# Mutational analysis of a minibinder against a DUF4288 protein

## Sequences and site

Target, a DUF4288 domain-containing protein from Bacteroidota (possibly one domain of it): MYWFVAKIVYQIICGKGEHLPQFDEQLRLISAINKQEAWKKALQIGEQEQYAFKNQREELVEWRFINVPELYTLDDLKDGMELYSRVEEPENASSYVALLQMKAAQLQSQKSFELNV

Starting minibinder, 92 residues: GMEVYRLSDDSFVIVFNDLTREHKKHIISFLRFVLGERFGLRFTLEASLSDEIDPETGERLFTLYAVLEGISLEEFREVAAEVREFLAELYQ

Modelled complex:
Amino acid sequence: MYWFVAKIVYQIICGKGEHLPQFDEQLRLISAINKQEAWKKALQIGEQEQYAFKNQREELVEWRFINVPELYTLDDLKDGMELYSRVEEPENASSYVALLQMKAAQLQSQKSFELNV
Amino acid sequence: GMEVYRLSDDSFVIVFNDLTREHKKHIISFLRFVLGERFGLRFTLEASLSDEIDPETGERLFTLYAVLEGISLEEFREVAAEVREFLAELYQ
Repeated sequence: MYWFVAKIVYQIICGKGEHLPQFDEQLRLISAINKQEAWKKALQIGEQEQYAFKNQREELVEWRFINVPELYTLDDLKDGMELYSRVEEPENASSYVALLQMKAAQLQSQKSFELNV
Repeated sequence: GMEVYRLSDDSFVIVFNDLTREHKKHIISFLRFVLGERFGLRFTLEASLSDEIDPETGERLFTLYAVLEGISLEEFREVAAEVREFLAELYQ
């Protein structure tokens, strides 16, 4: 048995879809005997975890499975191994950095300045 | 629970702790398709695993971060109030 990481992608659709396109990209761990079986499992998860419900405005909201675009083996685990990288170009760099610092402070069991609203 | 933070003069984040996968989806929908339309807002959404486990299913719970930019503190207070009301209904 080996471990794999699959990227499973859903499109979020509300009502008639008259909104900006929205996608939910998820990384999922999969155990399988080989890559072919891991691929089958990833597709099955994608299909089986499609989800739909009615929101507060009685509109149908749907997580519609698109595909599994990425699948990687985690055979040779090494300390410091890079699993994922994405380059961001945020419109507000100060807010982006403030969020990162807040998350880091939470890992140290320190609370950031919380707004009381 | 729900925590709110100010990131800058016109940027805020709402943090939803310890969500099930299903509640995460309901909150995402409410933010984007109900509040987003009402206030003309776009939320940047990101979820990560929580250290907490759902005792009924054995699955990890999620933390959801919802970032708003280009909004005044007064406008954000209205949004936060709507979110708190929704959460009270969701967990009823």

The site had two main parts. The binder's helix 1 lay across a target sheet bearing Ile12, Gln22, Tyr51, Phe53 and Trp63. The binder's strands met a target helix bearing Leu99, Met102, Lys103 and Gln106, and the C-terminal tail from Ser112 to Val117.

All structures and binding effects reported here were computed, not measured. Each step was compared with the baseline, the best design up to that point.

## The binder's strands and helix 1

In step 1, V34L with Y65Q was predicted to bind more weakly than the baseline. Binder Tyr65 had packed against target Met102 and Lys103, whereas glutamine reached only Lys103. Binder Val34 had grazed the target's Asn55–Arg57 segment, and leucine made no stable contact. Binder Val4 also lost its hold on the target's tail. The two mutations could not be separated, and neither was kept.

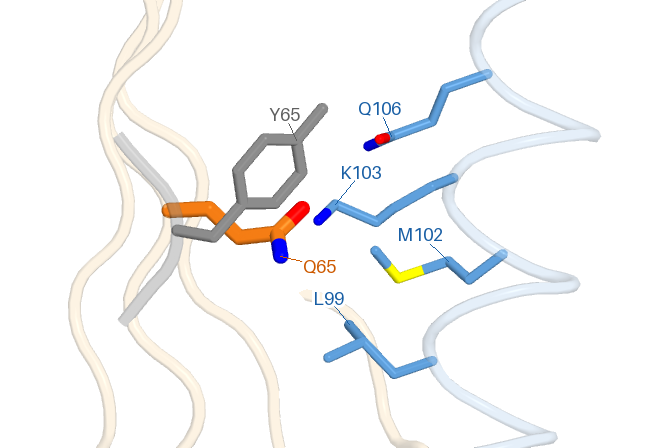
Y65Q beside target Leu99, Met102, Lys103 and Gln106, with the old side chain in gray, the new one in orange and target residues in blue. Only one of the repeated predictions is pictured each time, with dashes for its possible hydrogen bonds; the text counts only contacts that most of the models share.

For V4P, in step 2, the prediction was poorer binding. Val4, in the binder's strand 1, had formed a backbone hydrogen bond with target Leu115 and packed against Leu115 and Val117. Proline kept none of this, and the binder's neighboring Tyr5 lost contact with target Ser112 through Glu114. Proline lacks an amide hydrogen and fits strands poorly, so it probably disrupted the pairing with the tail.

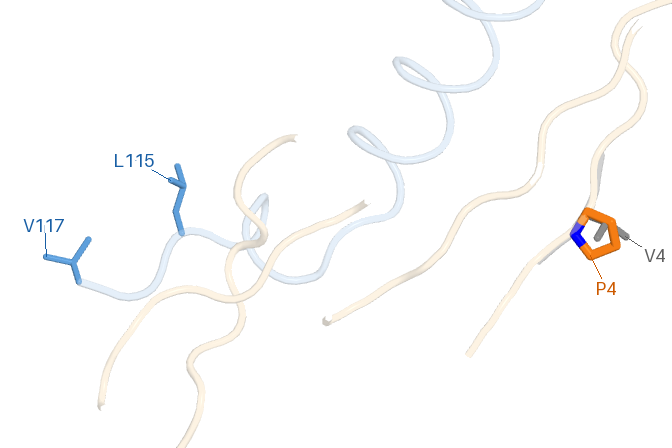
V4P beside target Leu115 and Val117.

R32L, in step 3, was computed to be favorable for binding. Arg32, in the binder's helix 1, had both hydrogen-bonded to and packed against target Gln22, and leucine kept only the packing. Elsewhere, binder Glu3 and Tyr65 gained hydrogen bonds to target Gln106. A compact nonpolar side chain may have suited this spot near target Ile12 better than a flexible, charged one that is costly to desolvate. R32L entered the baseline.

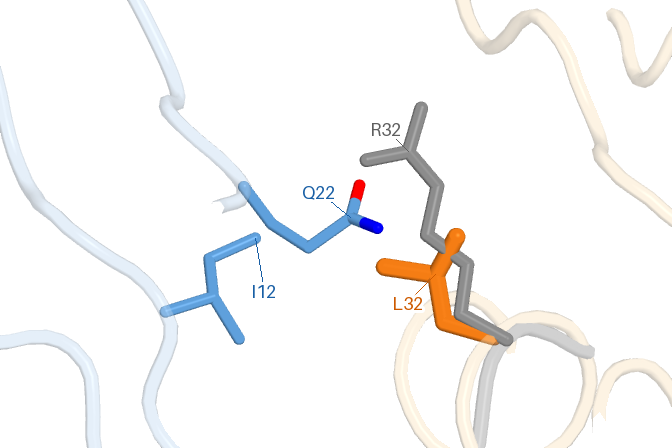
R32L beside target Ile12 and Gln22.

Modelling of T44R, in step 4, placed it about level with the baseline. Thr44, in the binder's strand 3, had no stable target contact, and arginine only brushed target Leu99. Binder Glu69 gained a hydrogen bond to target Ser95, while binder Tyr65 and Val67 lost contacts with the same target helix. The baseline was retained.

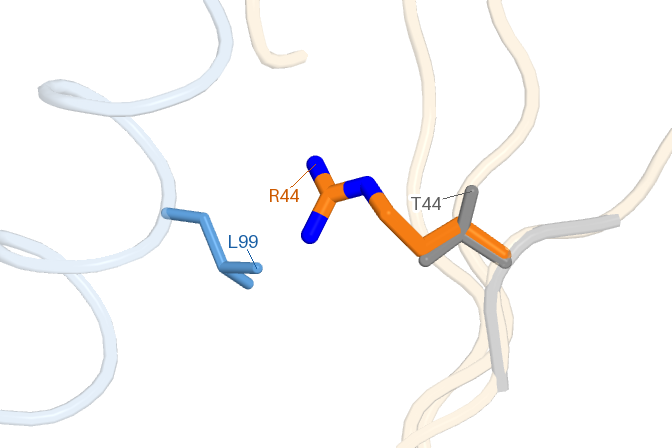
T44R beside target Leu99.

In step 5, Y5T gave weaker predicted binding than the baseline. Binder Tyr5 had bridged the target's helix and tail, packing against Met102, Phe113 and Glu114 and hydrogen-bonding to Gln106. Threonine retained only Met102, apparently being too short to span the two elements. It was discarded.

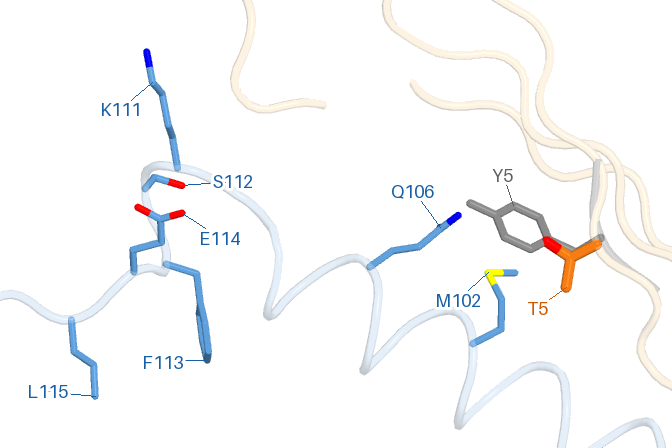
Y5T beside target Met102, Gln106 and tail residues Lys111 to Leu115.

## Helix 1 on the target's sheet

The computed result for E22A with A80L, in step 6, was poorer binding. Binder Glu22 had packed against and hydrogen-bonded to target Tyr51, which alanine scarcely reached. Position 80, in the binder's helix 2, had no stable target contact in either form. The lost Tyr51 interaction was a plausible cause, although an effect of the larger leucine on the binder's own fold could not be excluded. The pair was dropped.

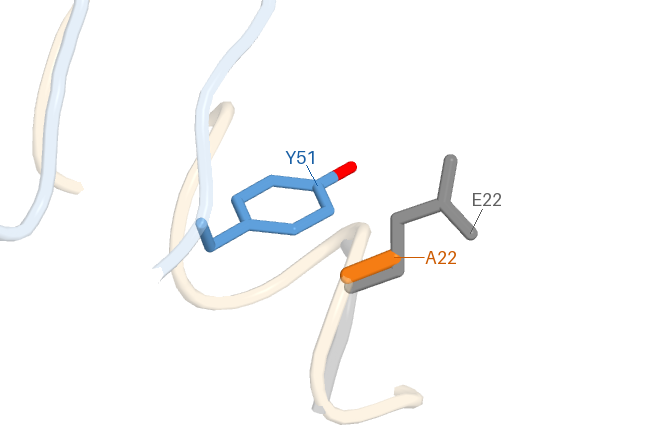
E22A beside target Tyr51.

K25Y with R84E, in step 7, was predicted to be roughly neutral for binding. Like the lysine it replaced, binder Tyr25 packed against target Tyr51 and Trp63, and it added a hydrogen bond to target Gln26. In the binder's helix 2, Glu84 lost the hydrogen bond that arginine had made to the backbone of target Val117. A gain and a loss may have cancelled, and the baseline was unchanged.

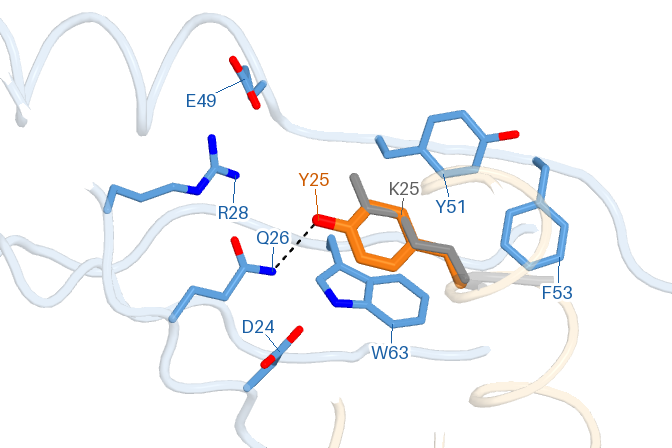
K25Y beside target Gln26, Tyr51, Phe53 and Trp63.

The calculation placed L32F with F33D, in step 8, below the baseline. Binder Phe32 packed against target Gln22, as leucine had. Binder Phe33 had nestled among target Ile12, Cys14, His19, Gln22 and Val61, with a backbone hydrogen bond to Arg57, whereas aspartate only skimmed Asn55 and Arg57. Replacing the ring with a short, charged group at this largely nonpolar patch was the likelier cause, though it was not isolated. Neither mutation was kept.

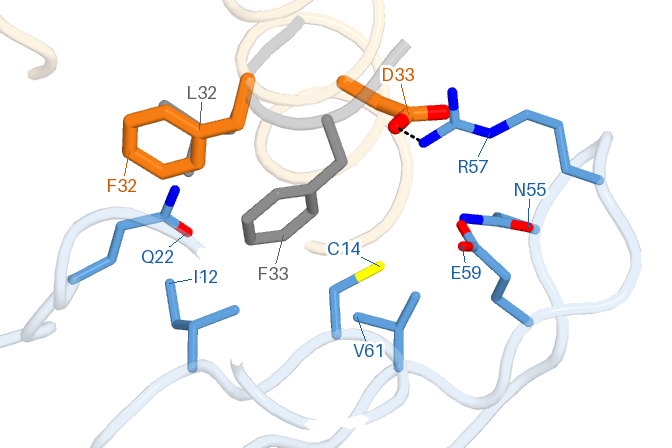
L32F and F33D beside target Ile12, Cys14, Gln22, Asn55, Arg57 and Val61.

## Contacts with target Gln56 and Gln106

In step 9, E89G and the baseline were about equivalent in predicted binding. Glu89, near the end of the binder's helix 2, had hydrogen-bonded to target Gln56, and glycine made no stable contact. That bond seemed to contribute little, perhaps because water could satisfy the same groups. The baseline stood.

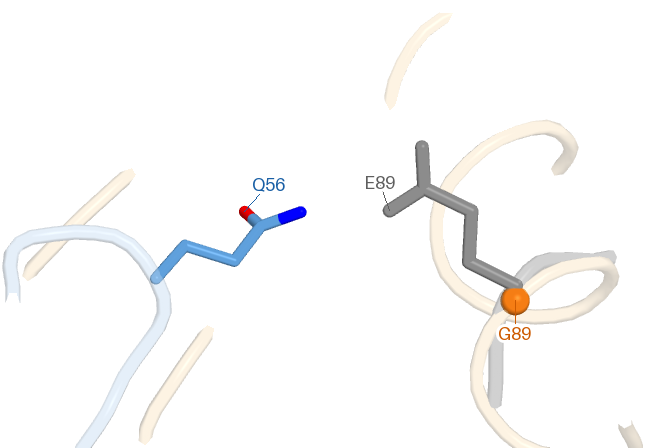
E89G beside target Gln56.

For E3Y with L32N, in step 10, the model indicated poorer binding. Binder Glu3 had made a hydrogen bond to target Gln106 and a salt bridge with Lys111, despite lying near the like-charged Glu114. Tyrosine held no steady contact there. Binder Asn32 exchanged packing on target Gln22 for a hydrogen bond. Either change could have been responsible, and both were discarded.

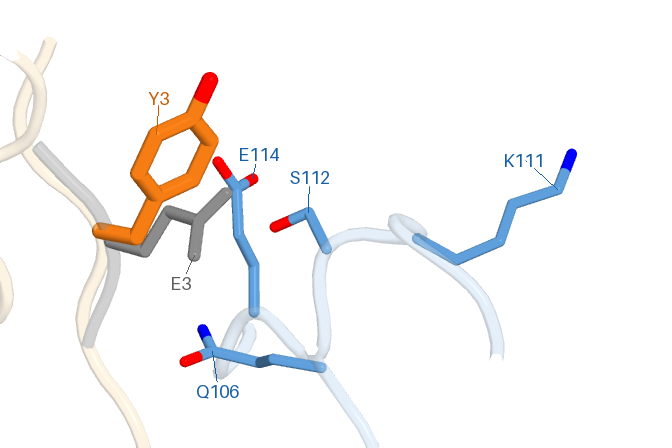
E3Y beside target Gln106, Lys111, Ser112 and Glu114.

Y65F, in step 11, was approximately neutral for computed binding. Binder Phe65 preserved the packing against target Met102 and Lys103 but could not hydrogen-bond to Gln106. Together with the glutamine variant of step 1, this suggested that the ring mattered more than the hydroxyl. Tyrosine was retained.

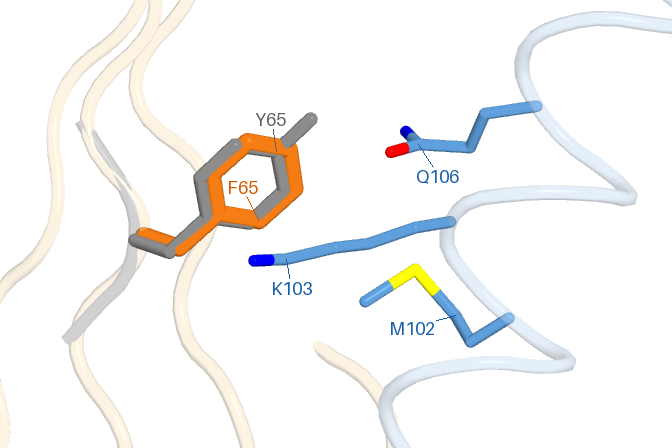
Y65F beside target Met102, Lys103 and Gln106.

## Charged and aromatic residues along helix 1

Modelling put F33R with E37L, in step 12, far below the baseline. Binder Arg33 lost the aromatic packing of Phe33 and, although it formed a salt bridge with target Glu59, sat close to the positively charged target Arg57. Binder Leu37 lost the salt bridge that glutamate had made with that same arginine. The pair thus removed a nonpolar anchor and probably turned attraction to Arg57 into repulsion. It was not carried forward.

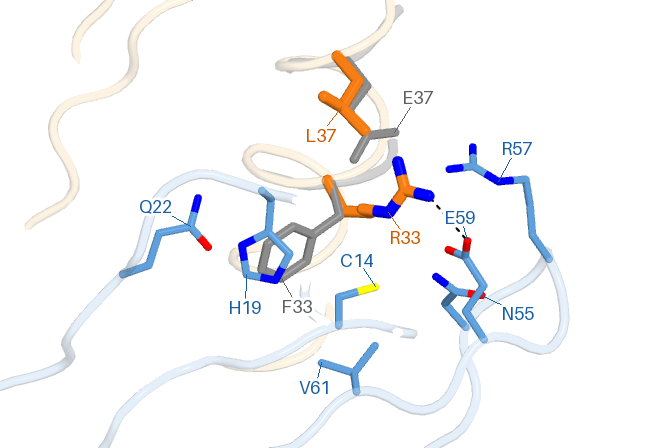
F33R and E37L beside target Cys14, His19, Gln22, Arg57, Glu59 and Val61.

In step 13, I28R with L32E was predicted to bind far more weakly than the baseline. Binder Arg28 kept the isoleucine's packing against target Trp63 and also reached Ile12, while binder Glu32 traded packing on target Gln22 for a hydrogen bond. These contacts alone did not explain so large a drop, which may have reflected the cost of burying charges beside nonpolar residues. Both mutations were dropped.

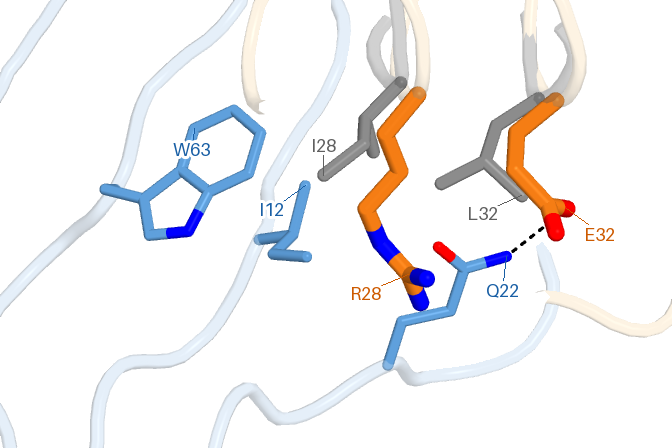
I28R and L32E beside target Ile12, Gln22 and Trp63.

With D10F and R21Q, in step 14, computed binding was essentially unaffected. Position 10, in a binder loop, made no stable target contact before or after. Binder Arg21 had been close to the like-charged target Arg28, which glutamine only grazed. Removing that apparent repulsion brought no evident benefit in this pair, and the baseline was kept.

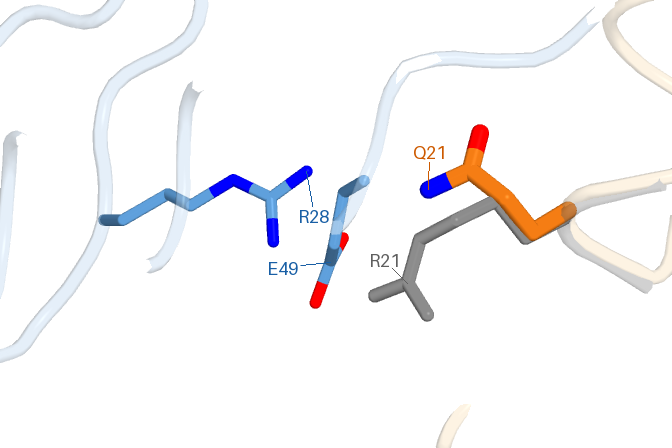
R21Q beside target Arg28 and Glu49.

K25Y with T44R, in step 15, was predicted to be favorable for binding. Binder Tyr25 again packed against target Tyr51 and Trp63 and added the hydrogen bond to target Gln26. Binder Arg44, like threonine, had no stable target contact. Since T44R alone had been neutral, the tyrosine was the likelier contributor, its ring suiting an aromatic surface, and R84E may have masked this in step 7. K25Y was never tested alone, however, so a joint effect remained possible. Both mutations entered the baseline.

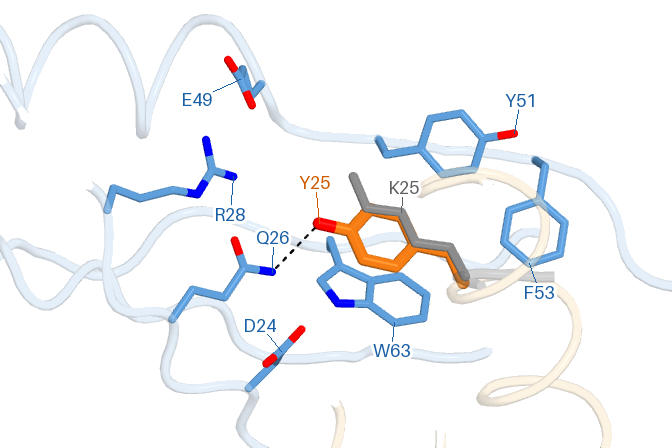
K25Y beside target Gln26, Tyr51, Phe53 and Trp63.

## The binder's loops, helix 2 and strand 2

The calculation placed T57S, in step 16, about level with the baseline. This binder loop position had no stable target contact as either threonine or serine, consistent with the loss of a methyl group mattering little. The mutation was not adopted.

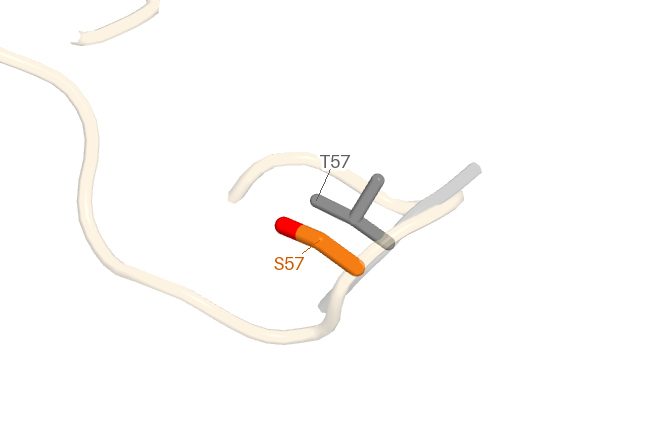
T57S, with no target residue close enough to be drawn.

In step 17, E85A roughly matched the baseline in predicted binding. Neither glutamate nor alanine at this position in the binder's helix 2 engaged the target, so the charge appeared dispensable. The baseline stood.

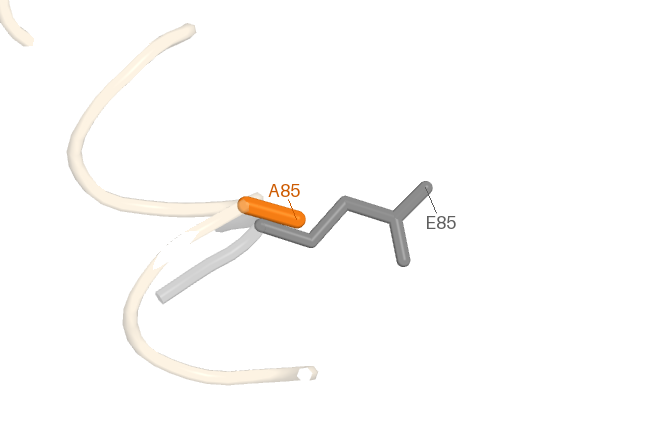
E85A, with no target residue close enough to be drawn.

For V13A with R42E, in step 18, the modelled outcome was little change in binding. Val13, in the binder's strand 2, had packed against target Leu99, which alanine barely reached. Arg42, in a binder loop, had brushed target Leu20, and glutamate made no stable contact. Both interactions appeared minor, and neither mutation was kept.

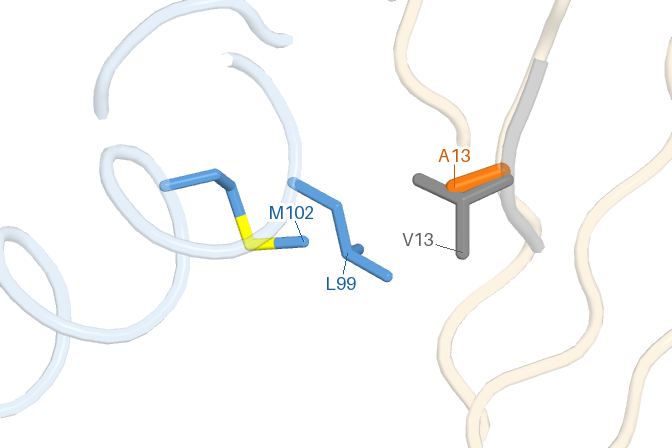
V13A beside target Leu99 and Met102.

## The final complex

The best design was that of step 15, carrying K25Y, R32L and T44R. It was predicted to bind far better than the starting design, and its interface was modelled with confidence.

Final sequence: GMEVYRLSDDSFVIVFNDLTREHKYHIISFLLFVLGERFGLRFRLEASLSDEIDPETGERLFTLYAVLEGISLEEFREVAAEVREFLAELYQ

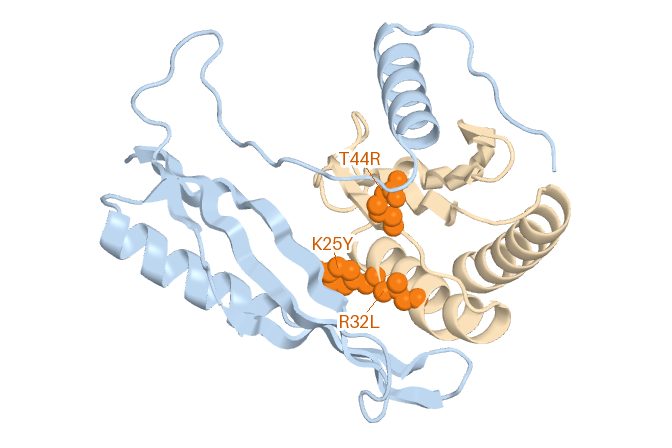
The whole final complex, with the target in pale blue, the binder in pale orange and the side chains that differ from the start as orange spheres.

## What the target wants from a binder

On the target's sheet, the predictions favored aromatic and nonpolar residues from the binder's helix 1: phenylalanine at 33 against target Ile12, Cys14 and His19, leucine at 32 against target Gln22, and probably tyrosine at 25 against target Tyr51 and Trp63. Binder Ile28, Glu22 and Glu37, which met target Trp63, Tyr51 and Arg57 respectively, also appeared worth keeping, although they were changed only in pairs.

On the target's helix and tail, the predictions favored a strand-forming residue such as valine at binder position 4, paired with target Leu115. They also favored a large side chain such as tyrosine at 5, and an aromatic ring at 65 against target Met102 and Lys103.

The models argued against proline at binder position 4, a small residue at 5 and, on the evidence of paired mutations, charges at 28, 32 or 33. An added hydrogen bond was no guarantee of a predicted gain, since every variant that bonded to target Gln22 from position 32 fared worse than the leucine baseline.